Target, a bacterial nucleotidyltransferase domain-containing protein (possibly a single domain of it): MAKKKIKTIIEYLKNLLEKRGFEIDKIILFGSYVRGNYREDSDVDIVVISKDFSGKDIFERAKMLGDIEWLLMEKFLIPLDIITMSPEDFKKGISPISQYAKEGEVIYG

Starting design, a 66-residue minibinder: ERSFEGVAGHLLKQAARYLEEQGADREKRERIIEKLKDILEPAKDDEDFERKIERAAEPFKAFLRQ

A model of the two together, with the target as the first chain:
């Protein structure tokens, strides 16, 4: 089942991030995989919520995340789109992305 | 096992998404993204990559201040 494979990928992602020193608040799945209208080549849209992203711009966050998206795509052969978010931005819910995240499925956290 | 291409690709996607969320005009978004892509050309080593990231941040932030 596609959902089971996605949960496996997210568990692997969580462990990878924790090994790199992240404290993970939530990992949320959203987009086509939540709606059930995905295709075999659809991106897996994931939001990682961590206090470690608080006060960091997208350039700092890219350096912190590194090449995790690339590594996961190579291992699982599924394209991932990882979005980083602070707990504060998630709670406020002002941006469209934070609104999508609030409508998503919480896989961890 | 760092992939500089992977990090740059992620950054360009996030920059484009952020600009779209800010309501930036498509033509303006494409121009700044192309500039970032040119700055983020393949790095030679870790120090070069760090400099490219720092160089990319300023024009992006300047664009947002307009």
């Amino acid at each position: 089942m596609a959902k089971k494979k996605i949960k496996t990928i997210i568990e692997y992602l969580k462990n990878l991030l924790e090994k790199r020193g992240f404290e993970i608040d939530k990992i949320i799945l959203f987009g086509s995989y939540v709606r059930g209208n995905y295709r075999e080549d659809s991106d897996v849209d994931i939001v990682v919520i961590s206090k470690d992203f608080s006060g960091k711009d997208i350039f700092e966050r890219a350096k912190m995340l590194g090449d995790i998206e690339w590594l996961l795509m190579e291992k699982f052969l599924i394209p991932l789109d990882i979005i980083t978010m602070s707990p504060e931005d998630f709670k406020k819910g002002i941006s469209p992305i934070s609104q999508y995240a609030k409508e998503g499925e919480v896989i961890y956290g | 096992e760092r992939s500089f291409e992977g990090v740059a690709g992620h950054l360009l996607k996030q920059a484009a998404r952020y600009l779209e969320e800010q309501g930036a005009d498509r033509e303006k978004r494409e121009r700044i993204i192309e500039k970032l892509k040119d700055i983020l050309e393949p790095a030679k080593d870790d120090e070069d990559f760090e400099r490219k990231i720092e160089r990319a941040a300023e024009p992006f932030k300047a664009f947002l201040r307009q």

The site on the target centres on a helical stretch bearing hydrophobic I58, F59, A62, L65 and W70 among charged K63, D67 and E69. Nearby lie D57 in a loop, the strand from L80 to T84, and P96 and I97 in another helix. The binder meets this surface with its N-terminal loop and its first and third helices.

All structures and binding effects here come from prediction, not from laboratory tests. Each candidate makes substitutions in the parent, meaning the best binder so far, and is compared with it.

Q: True or false: the candidate with E1M, I53W and F60Y is predicted to bind less tightly than its parent, the starting design.

A: True, it is predicted to bind less tightly. In the binder's loop, M1 finds target W70. On the third helix, W53 adds target A62 to its contacts with F59 and K63, while Y60 stays against target I58 and F59. Binder E21 loses its hydrogen bond to the target's I97 backbone. Extra bulk brings no net gain, but no single substitution can be blamed.

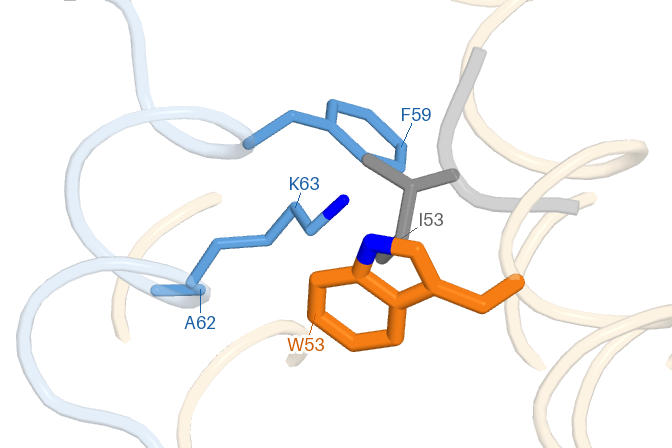
I53W beside target F59, A62 and K63, with the old side chain gray, the new one orange and target residues blue. Dashes in these pictures mark polar contacts in a single prediction; the description keeps to bonds found in a majority of the models.

Q: Is it true that H10W would leave predicted binding unaffected?

A: No, predicted binding rises greatly, and this candidate becomes the parent. On the first helix, histidine lay against target A62, L65 and E69 and hydrogen-bonded to E69. Tryptophan covers the same residues, reaches R61 and hydrogen-bonds to the target's I82 backbone. Its broad ring and NH donor probably suit a largely nonpolar patch bordered by exposed backbone. Binder Q14 also settles against target I58, and the gain comes even though binder E21 leaves target I97 and binder E50 loses its salt bridge to target K63.

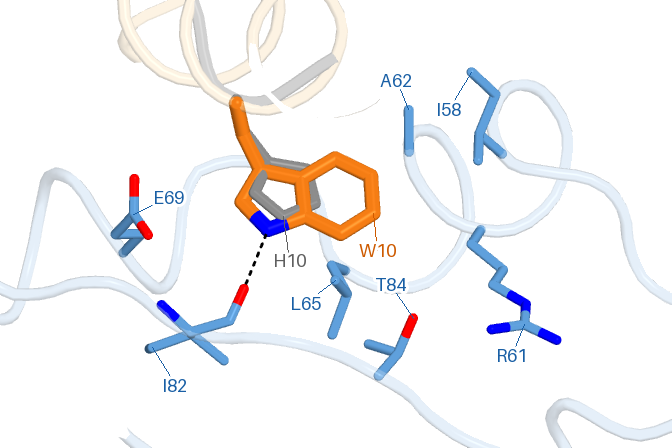
H10W among target I58, R61, A62, L65, E69, I82 and T84.

Q: Would the Y18E candidate be preferred over the parent for engaging the target?

A: No, neither is predicted to bind better, so the parent stays. The tyrosine on the first helix has no lasting contact with the target. Glutamate rests against target I58, but an acid probably gains little from a hydrocarbon neighbour.

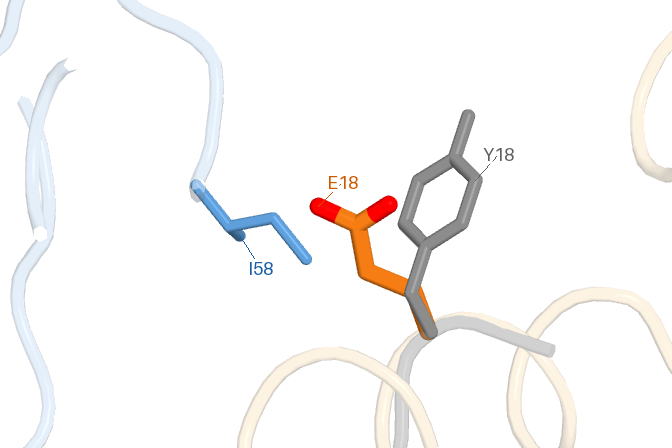
Y18E next to target I58.

Q: True or false: E1S with K13E weakens predicted binding.

A: True, and by a large margin. Binder E1 only grazes target D67, and serine makes no stable contact. Binder K13 forms salt bridges with target E69 and D81, so glutamate there puts a negative charge beside those acids. Repulsion is the likely cause, although K13E is not tested alone.

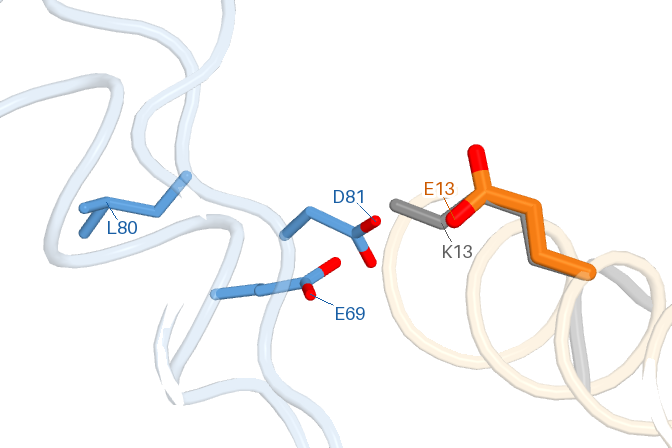
K13E near target E69, L80 and D81.

Q: Would W10V with E50D leave predicted binding unchanged?

A: No, predicted binding drops sharply, and the binder cannot be placed reliably on the target. Valine lacks the reach of W10 across target R61, A62, L65 and E69, and has no side-chain donor for the I82 backbone. That probably matters more than shortening binder E50 beside target K63, though the effects are not separated.

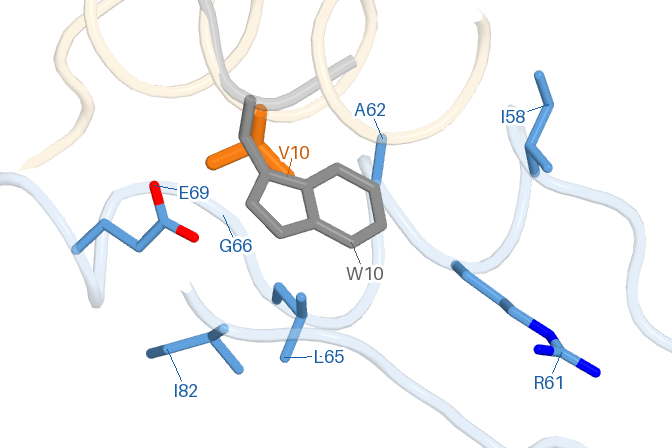
W10V with target I58, R61, A62, L65, G66, E69 and I82.

Q: Would the candidate with R2M and S3N be favored over the parent?

A: Yes, it is predicted to bind better, and both substitutions are carried forward. In the binder's loop, arginine only brushes target D67, whereas methionine lies against G66 and D67. Asparagine keeps serine's backbone hydrogen bond to target D67 and its contact with W70, and now also rests on D67. A snugger loop may explain the gain, which belongs to the pair.

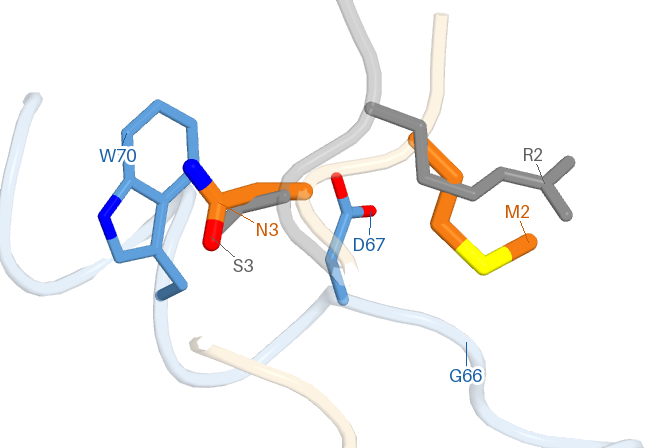
S3N and R2M beside target G66, D67 and W70.

Q: True or false: the candidate with W10L and L11M is expected to bind less tightly than the parent.

A: True, it is expected to bind far less tightly, and no dependable bound arrangement emerges. In the parent, W10 now reaches target T84 too, and L11 sits on target I58, F59 and A62. Both replacements are hydrophobic, but leucine offers neither tryptophan's flat ring nor its hydrogen bond. As with valine, this suggests that position 10 needs more than a greasy side chain, though L11M may contribute.

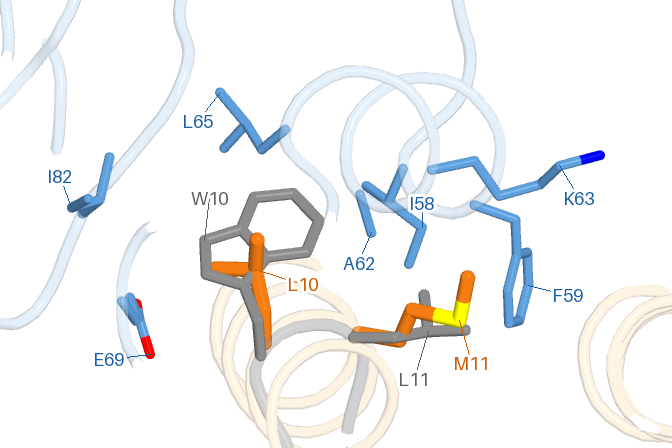
W10L and L11M with target I58, F59, A62, K63, L65, E69 and I82.

Q: Is it true that L11Y, A15S and I53T would make no difference to predicted binding?

A: No, predicted binding falls steeply, and the binder's placement becomes uncertain. Binder L11 and I53 both lean on target F59, while A15 just grazes target I58. A larger tyrosine and a smaller, polar threonine could spoil that hydrophobic fit, but there are no trustworthy new contacts to confirm it.

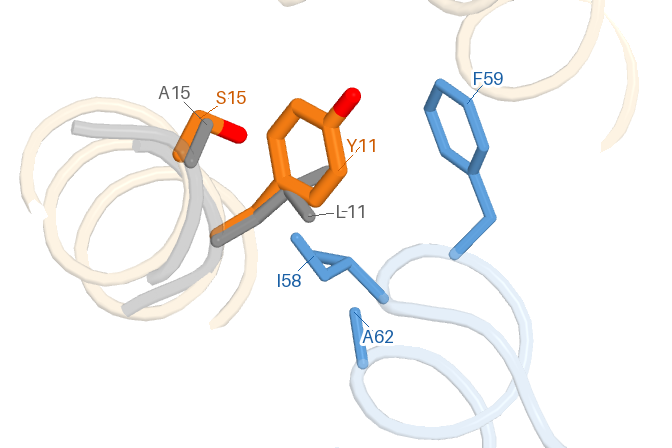
L11Y and A15S near target I58, F59 and A62.

Q: Would the E50R candidate be preferred over the parent?

A: No, the two are predicted to bind about equally. Glutamate on the third helix rests against target K63, and arginine does too, despite bringing like charges together. These flexible side chains may be able to hold their charged tips apart.

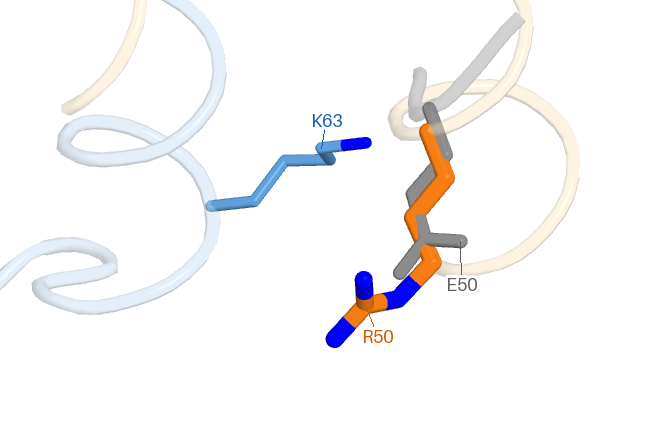
E50R beside target K63.

Q: True or false: N3L, E21Q and E50D together lower predicted binding.

A: True, they lower it greatly. Binder L3 touches target G66 and D67 but loses the backbone hydrogen bond to D67 and the contact with W70, and binder M2 comes away from the target. Binder Q21 merely skims target S95, P96 and I97, where glutamate rested on P96. Binder D50 gains a salt bridge to target K63, which does not compensate. The disturbed loop is a plausible cause.

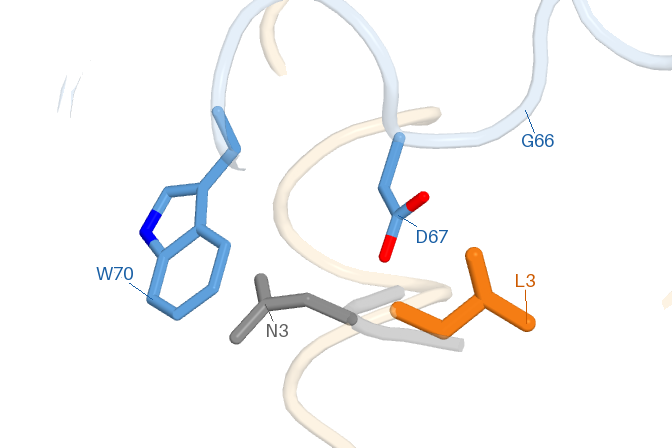
N3L with target G66, D67 and W70.

Q: Would E21Q with E50R leave predicted binding unaffected?

A: Yes, it is essentially unaffected, and the parent stays. Binder Q21 rests on target P96 as glutamate did, and R50 again puts a positive charge near target K63. Position 21 apparently needs no charge, which makes E21Q a less likely cause of the previous drop.

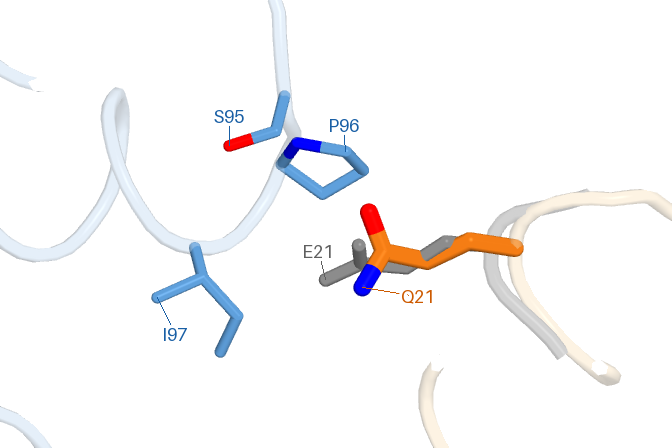
E21Q near target S95, P96 and I97.

Q: Would the candidate with L11M, K13H and R17K be chosen over the parent?

A: No, the parent is predicted to bind far better, and the candidate has no convincing docked position. Binder K13 pairs with target E69 and D81, while R17 pairs with D81 and lies on I83. Histidine is shorter and mostly uncharged, and lysine lacks arginine's broad head, so the hold on these acids may weaken. L11M, facing target I58, F59 and A62, could share the blame.

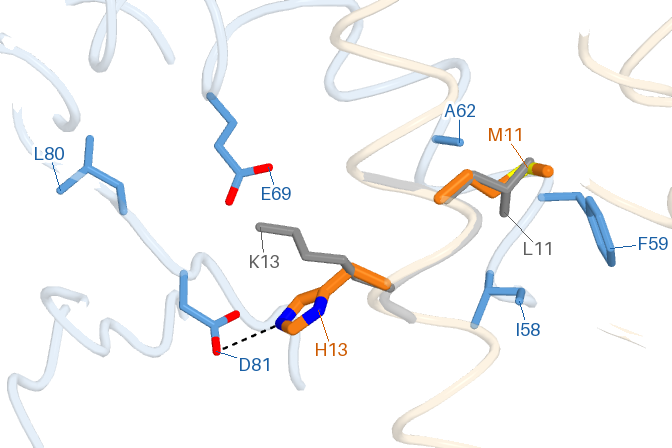
L11M and K13H with target I58, F59, A62, E69, L80 and D81.

Q: True or false: the A15Q candidate is predicted to bind less tightly than the parent.

A: True, much less tightly. Alanine hardly meets target I58, whereas glutamine presses on it. Binder F60 then loses target I58 and binder K61 loses its salt bridge to target D57, although binder E50 regains one to target K63. The longer side chain probably crowds this corner and shifts the third helix, so a new contact can cost more than it earns.

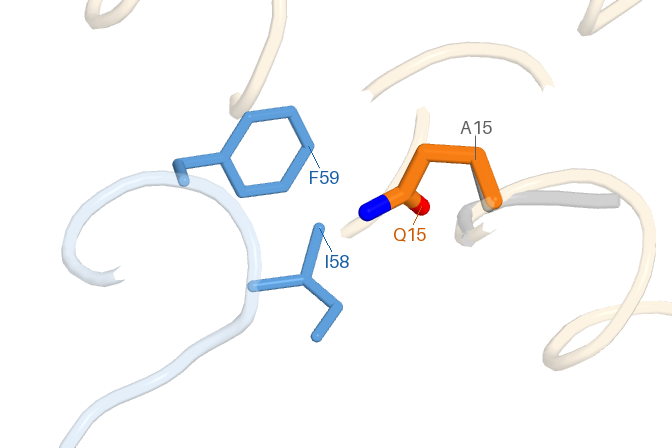
A15Q beside target I58 and F59.

Q: Is it true that L11I with A15S would leave predicted binding as it is?

A: Yes, it stays about the same, and the parent is kept. Binder I11 retains target F59 and A62 but gives up I58, which binder W10 picks up, and binder V7 loses target A62. Binder S15 lightly touches target I58 and F59. Keeping similar sizes seems tolerable, which points to L11Y or I53T in the earlier candidate containing A15S.

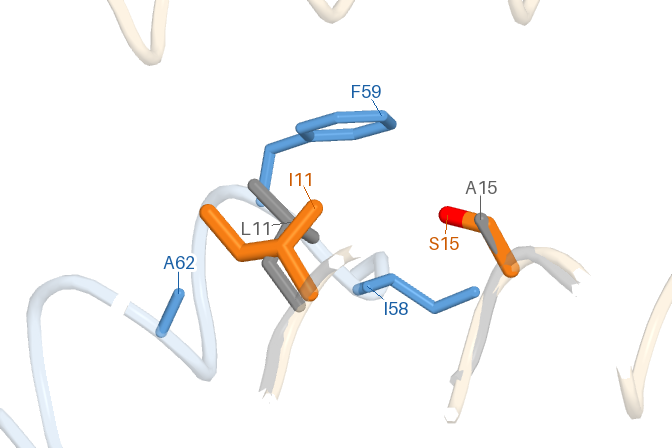
L11I and A15S with target I58, F59 and A62.

Q: Would the candidate with L11R, I53Y and A56I be preferred for engaging the target?

A: No, the parent is predicted to bind much better, and the candidate settles into no reliable position. Binder L11, I53 and A56 all touch target F59. Enlarging them together, with a charge at position 11, probably overfills a hydrophobic area, but their separate effects are unknown.

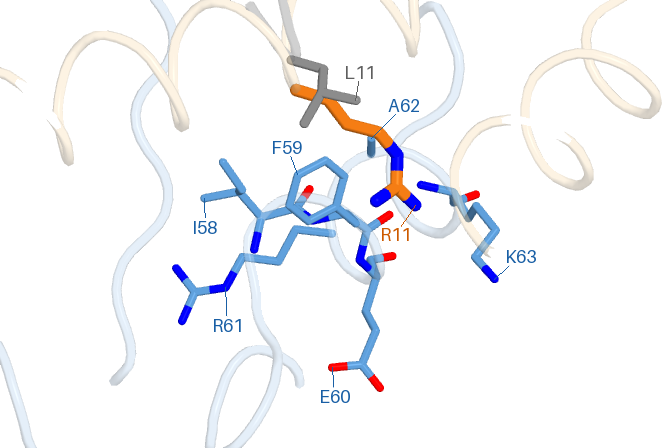
L11R, with the variant laid onto the earlier design's pose, near target I58, F59, E60, R61, A62 and K63.

Q: True or false: E1L, A15T and F60R together weaken predicted binding.

A: True, and the loss is large. Binder L1 grazes target D67 as glutamate did, and T15 has no lasting contact. Binder R60 keeps target F59 but loses I58, which phenylalanine covered. As with A15Q, binder K61 loses its salt bridge to target D57 while binder E50 gains one to target K63. Either a charge at position 60 or a branched residue at position 15 could be unsettling this corner.

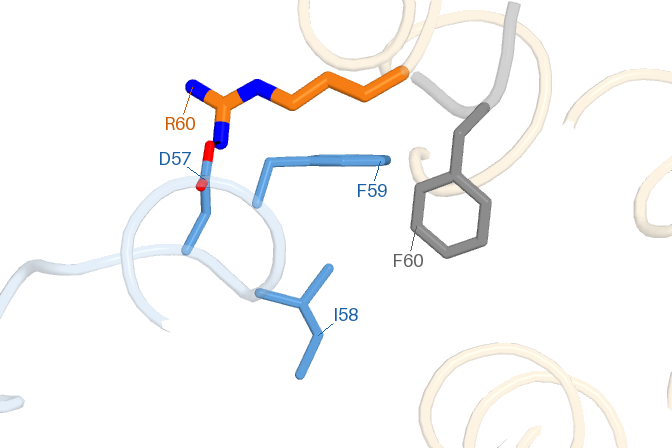
F60R near target D57, I58 and F59.

Q: Would I53L leave predicted binding unaffected?

A: Yes, it is roughly unchanged, so the parent stays. Binder I53 lies on target F59 and K63, and leucine keeps only K63. The lost contact seems dispensable, perhaps because other binder residues still surround F59.

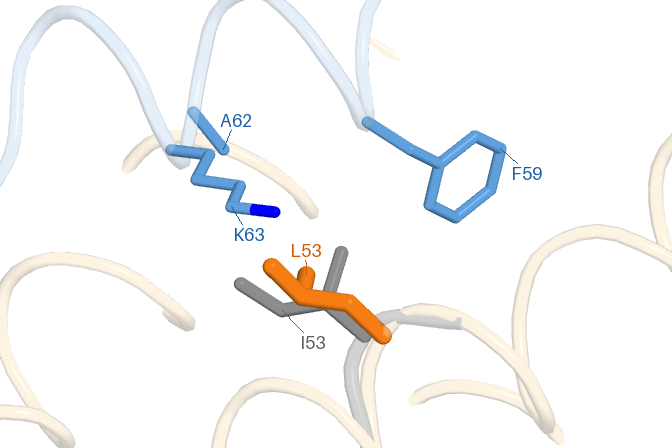
I53L with target F59, A62 and K63.

Q: Would the candidate with Y18E, E50I and K61Y be favored over the parent?

A: Yes, it is predicted to bind better and becomes the parent. Binder Y61 replaces lysine's salt bridge to target D57 with a hydrogen bond and lays its ring against D57 and F59. Binder I50 rests on target K63, whose hydrocarbon stem can suit isoleucine, and E18 touches target I58. Binder I53 gains target A62 and binder E54 meets target K63, while M2 loses target G66 and V7 loses target A62. Y18E was neutral alone, so K61Y or E50I may matter more, but neither is isolated.

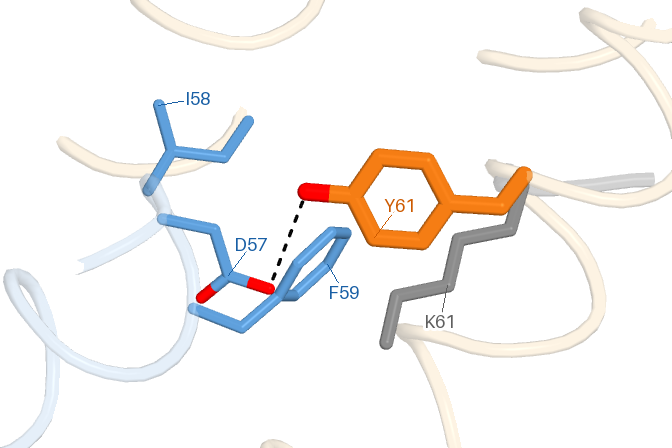
K61Y beside target D57, I58 and F59.

Q: True or false: the E54I candidate is predicted to bind less tightly than the parent.

A: True, far less tightly, so the parent stays. On the third helix, E54 lies against target K63 and forms a salt bridge with it, whereas isoleucine makes no sustained contact. Binder I53 also loses target A62, though M2 regains target G66. With position 50 now nonpolar, E54 is probably an important charge partner for K63.

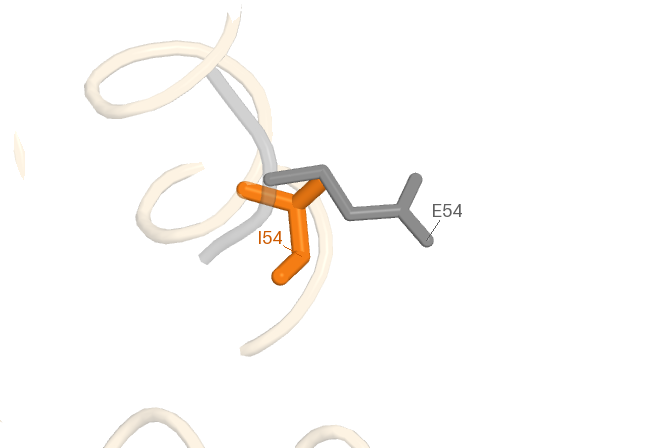
E54I, with the old binder laid onto the new pose and no target residue near enough to be drawn.

The best design overall carries R2M, S3N, H10W, Y18E, E50I and K61Y. It is predicted to bind far better than the starting design, and its interface is modelled with confidence.

Final sequence: EMNFEGVAGWLLKQAARELEEQGADREKRERIIEKLKDILEPAKDDEDFIRKIERAAEPFYAFLRQ

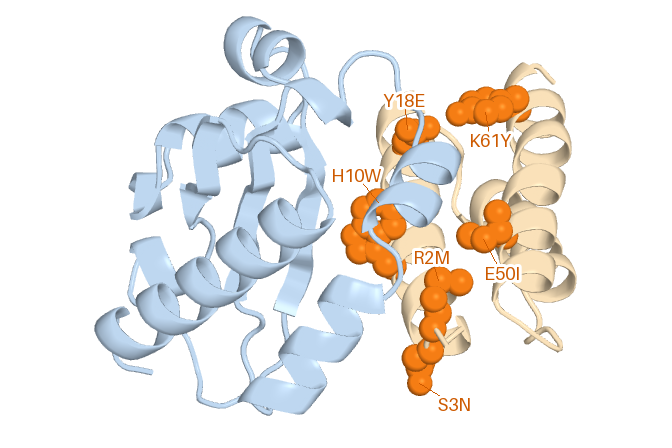
The whole final complex, with the target pale blue, the binder pale orange and side chains that differ from the start as orange spheres.

For this target, the predictions most clearly favor tryptophan at binder position 10, spanning target R61, A62, L65 and E69 and hydrogen-bonding to the I82 backbone. They favor hydrophobic residues around target I58 and F59: leucine or isoleucine at binder positions 11 and 53, phenylalanine at 60, and small residues at 15 and 56. Tyrosine at 61 appears to suit the edge between target D57 and F59.

Around that core, the predictions favor positive binder K13 and R17 facing target E69 and D81, negative binder E54 facing target K63, and a loop in which binder N3 stays against target D67 and W70. Binder positions 18, 21 and 50 tolerate some change. On the same computed evidence, avoid glutamine at 15 and removing the acid at 54. With less certainty, since these changes came in combinations, avoid shrinking position 10, losing the positive charge at 13, and crowding or charging the surface around target F59.